Mutating a minibinder against a viral histone-like protein

The starting design was a 66-residue minibinder that laid its first and third helices against a helical patch of its target, a viral histone-like protein from Bacteroidales. All structures and binding outcomes here came from computational prediction, not experiment.

Target sequence: MSLMYHLVQRPDKSEGAAEDAKLYYGQVRVRQQITFDQLCETIADRSTASKGDVQVVLDGLIHVLNQQLQNGNSVQMGDFGSFRMSCGSRGVINKEDFDTSLFKKGKIIFTPGAKLKNMAAQPKFERIEVVKEADDGTV

Starting design: GSSMFDAGKRILKKLKPRANAEQAAYIQKGIDLMENGDEDDEDDEVEALQILMYVFFGDEFKSLFQ

Structure prediction before any mutation:
Amino acid sequence: MSLMYHLVQRPDKSEGAAEDAKLYYGQVRVRQQITFDQLCETIADRSTASKGDVQVVLDGLIHVLNQQLQNGNSVQMGDFGSFRMSCGSRGVINKEDFDTSLFKKGKIIFTPGAKLKNMAAQPKFERIEVVKEADDGTV
Amino acid sequence: GSSMFDAGKRILKKLKPRANAEQAAYIQKGIDLMENGDEDDEDDEVEALQILMYVFFGDEFKSLFQ
Repeated sequence: MSLMYHLVQRPDKSEGAAEDAKLYYGQVRVRQQITFDQLCETIADRSTASKGDVQVVLDGLIHVLNQQLQNGNSVQMGDFGSFRMSCGSRGVINKEDFDTSLFKKGKIIFTPGAKLKNMAAQPKFERIEVVKEADDGTV
Repeated sequence: GSSMFDAGKRILKKLKPRANAEQAAYIQKGIDLMENGDEDDEDDEVEALQILMYVFFGDEFKSLFQ
């Protein structure tokens, strides 16, 4: 199991670099999108559970998260991780000038459980090549 | 029709025969909650979902999924 990446060039803006110098960077690519339907099917296939029952439970997760996060509660999911709402605001000098219109767009923050963090800290990589759609003999 | 308590309870009942003693005790806690709890009570709903997600994704239960 590995993360797919390809190489991209960016200008080298470091001090002392030649004016037209470039560096190669790795860019991770998504291998494929797993849909919600596919997720439900995978869980059902690995268990005796019906796909419909799995879907109802996972829809329930979304519902509970919406309700609890809107109320400012964190939701703890054991080994999976936890969810909380975060919302910053613009600042004012005087308390009397603070108004809720100063809040920025809210963000849902997911904190992975330790097992997911450990997996993410040490990924394996597989290089892919970008293939031009041109005459294969003239590149 | 089917509520999260009903669907979750069915899933746990199907998994329990595969479970060892420790897994089965935890699964039974979830079944009991979804049979006796109030699905309109936010605390019961959150606890039921936490149990279900721990069974689905917890390392202690991965042997139930092949």

Binder helix 1 sat over target A49, D53, V56 and V57. Helix 3 ran along target V57, L61 and V64 toward M77 and F80, and the binder's tail reached target R46 and S47. Each round mutated the baseline, the best design so far.

Round 1 changed L to K at position 52, where the leucine had packed against target V57. This was predicted to destabilize the complex severely. No reliable pose emerged, probably because a charged group makes a poor partner for a greasy valine.

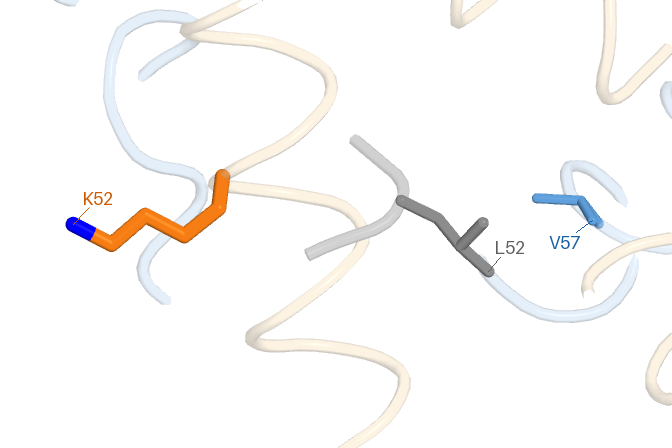
L52K overlaid on the earlier pose near target V57, with the old side chain gray, the new one orange and the target blue. Throughout, dashed lines are the polar contacts of just the one model drawn; only those that persist from model to model count as bonds in the text.

Round 2 combined A to K at position 7, R to S at 10 and F to W at 57. The alanine had touched target D53 and V56, the arginine had formed a salt bridge with D53, and the phenylalanine had met target F80. Strong destabilization was predicted, with no dependable pose. Serine cannot make that salt bridge, though either larger residue could also have been responsible.

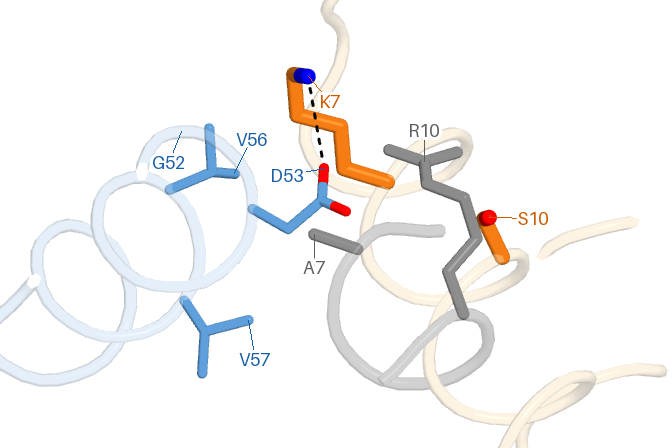
A7K and R10S beside target D53, V56 and V57.

Round 3 made K to M at position 14, Y to V at 54 and F to K at 57. The old residues had, respectively, grazed target T48 to S50, rested on G78 and packed against F80. The complex was predicted to be far less stable, its pose uncertain. Removing two aromatic rings may have stripped away useful packing.

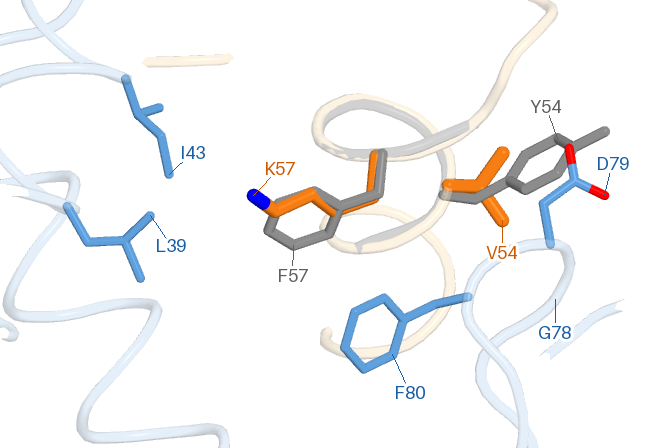
F57K and Y54V overlaid on the earlier pose near target G78 and F80.

Round 4 tried L to R at position 49, whose leucine lay across target G60, L61 and V64. It was predicted to destabilize the complex sharply. The binder found no convincing placement, plausibly because this nonpolar patch could accommodate neither arginine's length nor its charge.

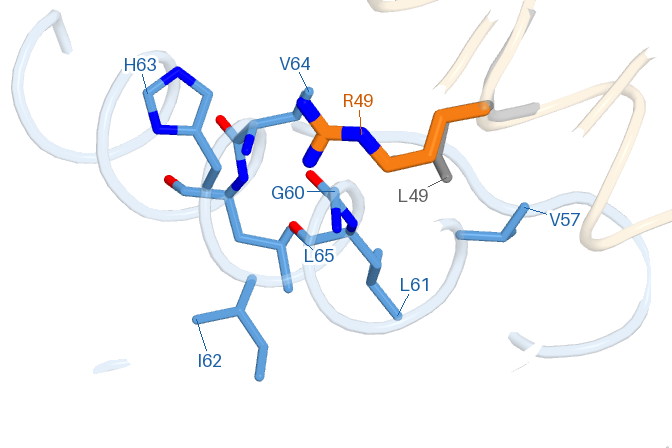
L49R overlaid on the earlier pose near target G60, L61 and V64.

In round 5, F to Y at position 57 added a hydroxyl to the ring touching target F80. The prediction was a less stable complex without a trustworthy pose. The hydroxyl may have lacked room or a hydrogen-bond partner.

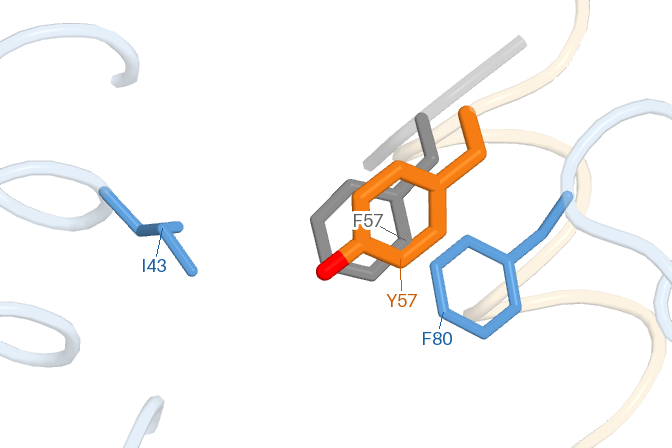
F57Y with target I43 and F80.

Round 6 brought A to E at position 7, F to A at 57 and F to Y at 65. The alanine had faced target D53 and V56, while the rings had touched target F80 and the R46–S47 pair, respectively. The set was predicted to destabilize the complex greatly and left the pose unresolved. Repulsion from D53 and a cavity beside F80 were both plausible causes.

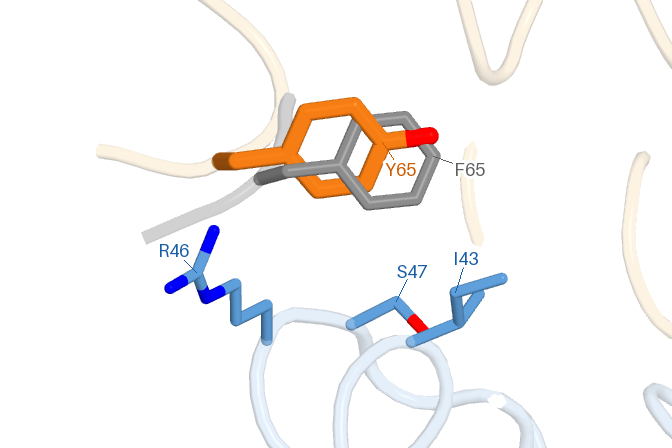
F65Y overlaid on the earlier pose near target R46 and S47.

Round 7 introduced A to V at position 7, I to N at 11 and L to I at 52. These sites had contacted target D53 and V56, target A49, D53 and V54, and target V57, respectively. Predicted stability fell, and no clear pose formed. Polar asparagine in a largely nonpolar contact was one suspect.

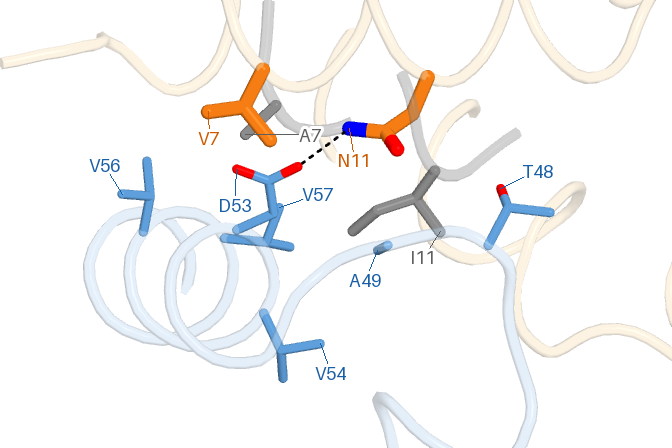
I11N and A7V near target A49, D53, V54 and V56.

Round 8 paired I to L at position 11, over target A49, D53 and V54, with L to A at 64, which had only brushed target R46. The pair was predicted to destabilize the complex, and placement was uncertain. Isoleucine's branching may have mattered, or binder L64 may have supported the tail.

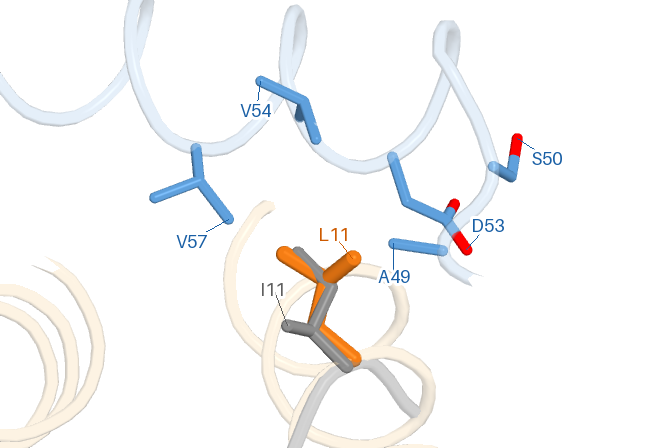
I11L near target A49, D53 and V54.

Round 9 used A to E at position 7 and I to V at 11, both previously touching target D53. A far less stable complex was predicted, with no settled pose. Glutamate probably repelled that aspartate, and the shorter valine may have loosened the packing.

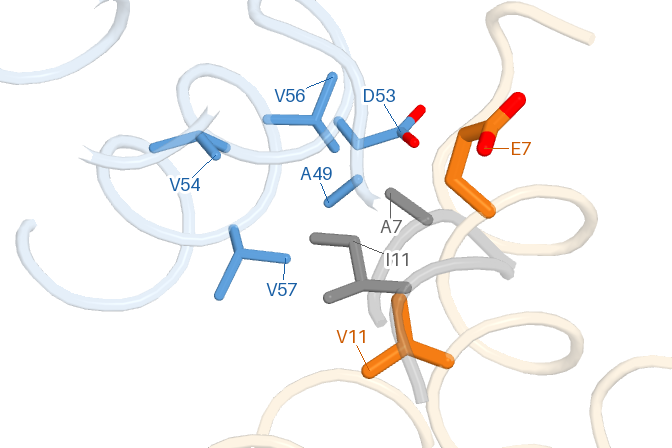
I11V and A7E near target A49, D53, V54 and V56.

Round 10 tested A to Y at position 7, against target D53 and V56. By itself, it was predicted to destabilize the complex heavily, leaving no credible pose. Every replacement here had been larger than alanine, suggesting a shortage of space.

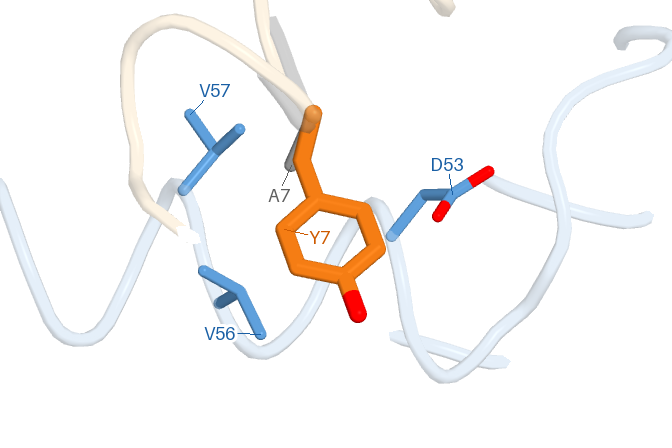
A7Y beside target D53, V56 and V57.

Round 11 changed D to E at position 59, a loop residue with a backbone hydrogen bond to target D79 and a salt bridge to target K115. This was predicted to stabilize the complex and became the baseline. Glutamate kept the hydrogen bond but merely packed against K115, while binder R18 gained a hydrogen bond to the target's R46 backbone. These contacts did not clearly explain the gain.

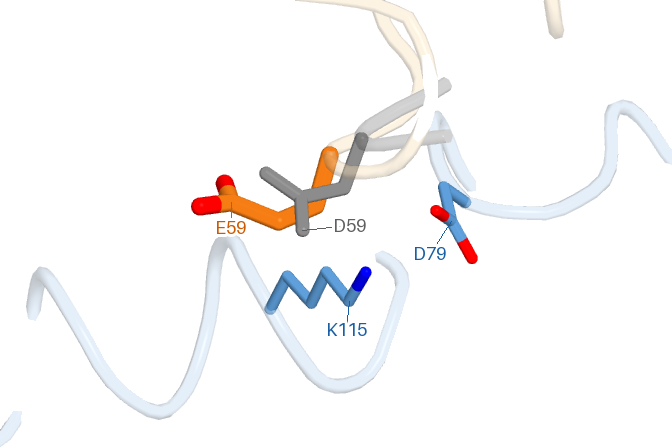
D59E with target D79 and K115.

Round 12 joined L to V at position 52 with F to W at 56. Both old residues had touched target V57, and the phenylalanine also L58. The prediction was a more stable complex, so both mutations were carried forward. Valine still met V57, while tryptophan spread across target I43, V54, V57 and L58. Binder E42 and M53 gained packing on target Q67 and F80, respectively, though binder I11 lost target A49 and V54. The broader ring probably filled the nonpolar surface better, perhaps using room freed by valine.

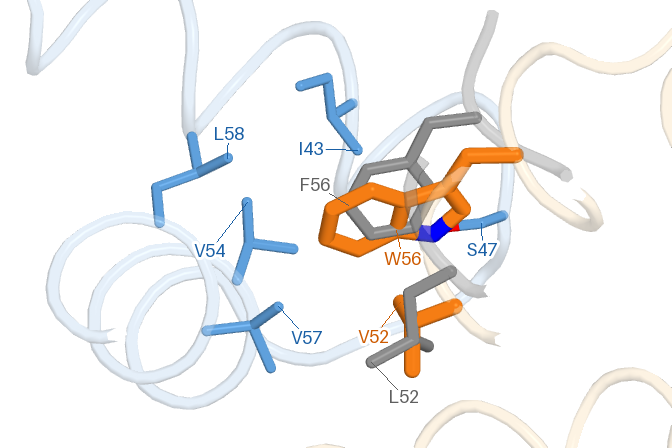
F56W and L52V among target I43, V54, V57 and L58.

Round 13 made E to T at position 42, where glutamate had packed against target Q67 and hydrogen-bonded to Q68. Marked destabilization was predicted, with no reliable pose. Threonine was probably too short to reach those glutamines.

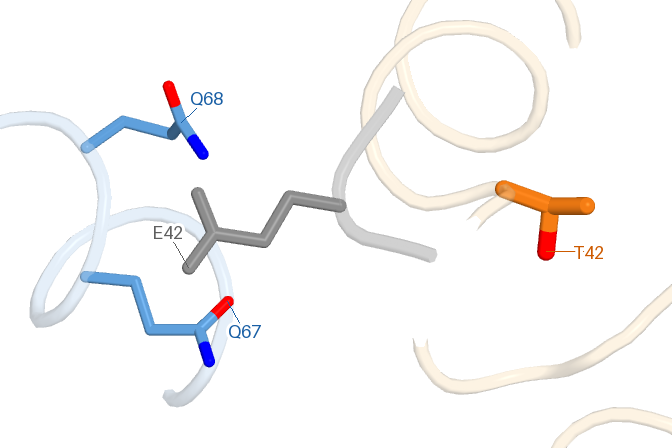
E42T overlaid on the earlier pose near target Q67 and Q68.

Round 14 reverted W to F at position 56, replacing the ring that spanned target I43, V54, V57 and L58. The reversion was predicted to destabilize the complex substantially. Phenylalanine retained only I43, and binder E42 lost its packing on target Q67, although binder I11 and F57 recovered contacts. This isolated tryptophan's contribution: with valine at binder position 52, the larger ring seemed necessary.

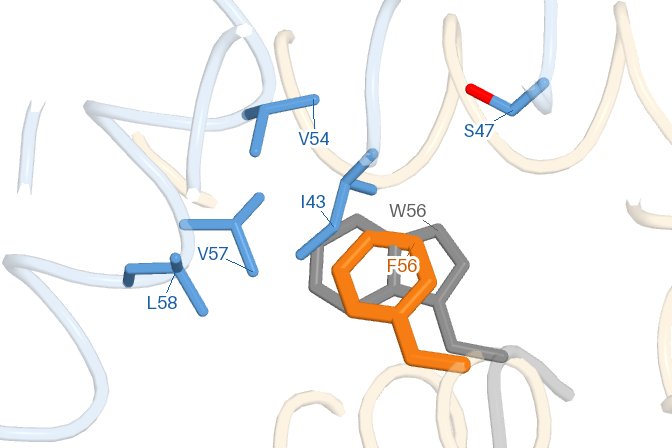
W56F among target I43, V54, V57 and L58.

Round 15 combined L to Y at position 15, E to Q at 45 and K to A at 62. The leucine had touched target S47 and the glutamate target V64, while the lysine had no lasting contact. Together they were predicted to stabilize the complex, and all entered the baseline. Tyrosine covered target S47 and A49, glutamine only skimmed target H63, V64 and Q67, and alanine stayed clear. Binder M4 gained target G60, and binder I11 regained target A49 and V54. Helix 1 may have seated better, but no single mutation could be credited.

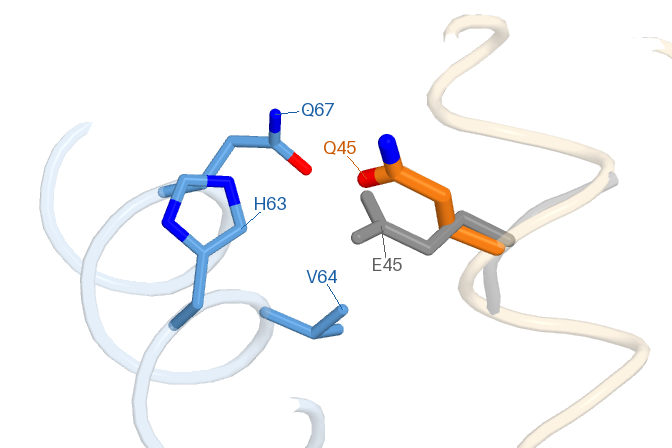
E45Q near target H63, V64 and Q67.

Round 16 tried A to N at position 7, M to W at 53 and F to D at 65. The alanine had met target D53 and V56, the methionine target L61, M77 and F80, and the phenylalanine target R46 and S47. Predicted stability dropped steeply, and the pose became uncertain. Crowding at the first two sites or lost packing at the third could explain it.

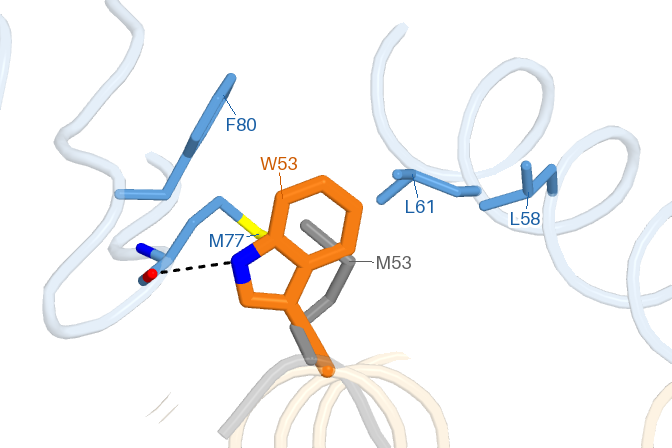
M53W among target L58, L61, M77 and F80.

Round 17 made R to K at position 10, W to Y at 56 and G to N at 58. Arginine had paired with target D53, tryptophan had covered the patch around target V54, and glycine had grazed target D79. The trio was predicted to destabilize the complex badly, with no dependable pose. A smaller ring at 56 was again a likely contributor.

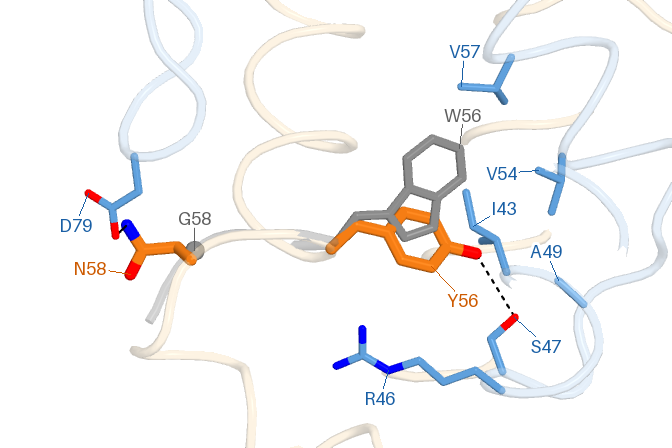
W56Y and G58N near target I43, V54, V57 and D79.

Round 18 changed R to M at position 18, Q to M at 50 and E to L at 60. Arginine had rested on target S47, glutamine had touched target M77 and hydrogen-bonded to the Q76 backbone, and glutamate had sat near the like-charged target D79. The complex was predicted to be much less stable, and no firm pose appeared. Losing the hydrogen bond may have outweighed any relief of repulsion.

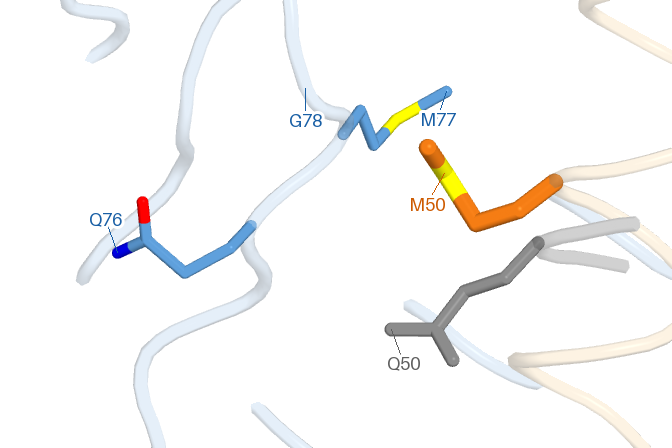
Q50M beside target Q76, M77 and G78.

Round 19 paired L to Y at position 49, on target G60, L61 and V64, with E to R at 60, near target D79. A large destabilization was predicted. Tyrosine kept those contacts, added target V57 and hydrogen-bonded to the G60 and L61 backbone, while arginine found no steady partner. However, binder M4, E42 and F57 lost packing on target G60, Q67 and F80, respectively. The bulkier ring may have pried neighboring contacts apart.

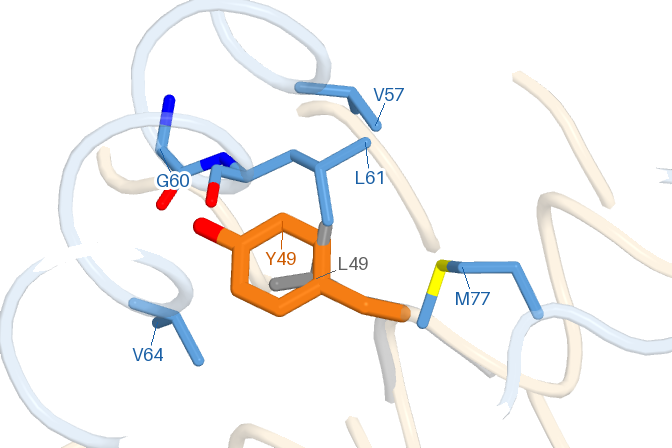
L49Y against target V57, G60, L61 and V64.

The best design came from round 15 and carried L15Y, E45Q, L52V, F56W, D59E and K62A. It had a confidently modelled interface and was predicted to form a far more stable complex than the start.

Final design: GSSMFDAGKRILKKYKPRANAEQAAYIQKGIDLMENGDEDDEDDQVEALQIVMYVWFGEEFASLFQ

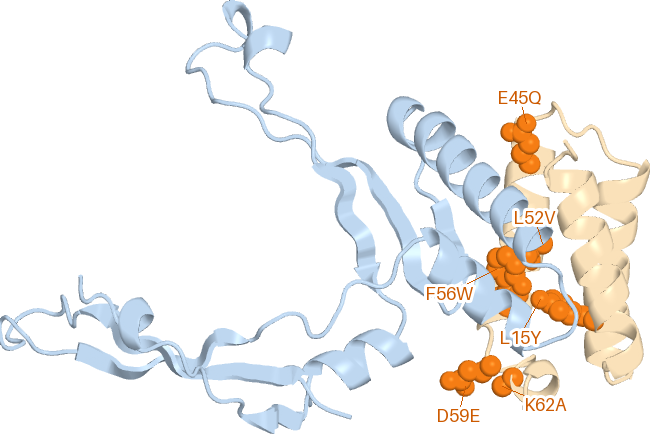
The final complex, with the target pale blue, the binder pale orange and the mutated side chains as orange spheres.

For this target, the predictions favored a closely fitted nonpolar core on binder helix 3: tryptophan at 56 over target I43, V54, V57 and L58, leucine at 49 against target G60, L61 and V64, and phenylalanine at 57 beside target F80. Valine at 52 and methionine at 53 completed it. On helix 1, they favored tiny alanine at 7 and, less certainly, isoleucine at 11 and tyrosine at 15.

Around that core, they favored glutamate at binder position 42, reaching target Q67 and Q68, and at 59, near target D79. Binder R10 and Q50 also made polar contacts, though neither was tested alone. The predictions argued against charge at 49 or 52, bulk at 7, a hydroxyl at 57, a short side chain at 42 and a smaller ring at 56.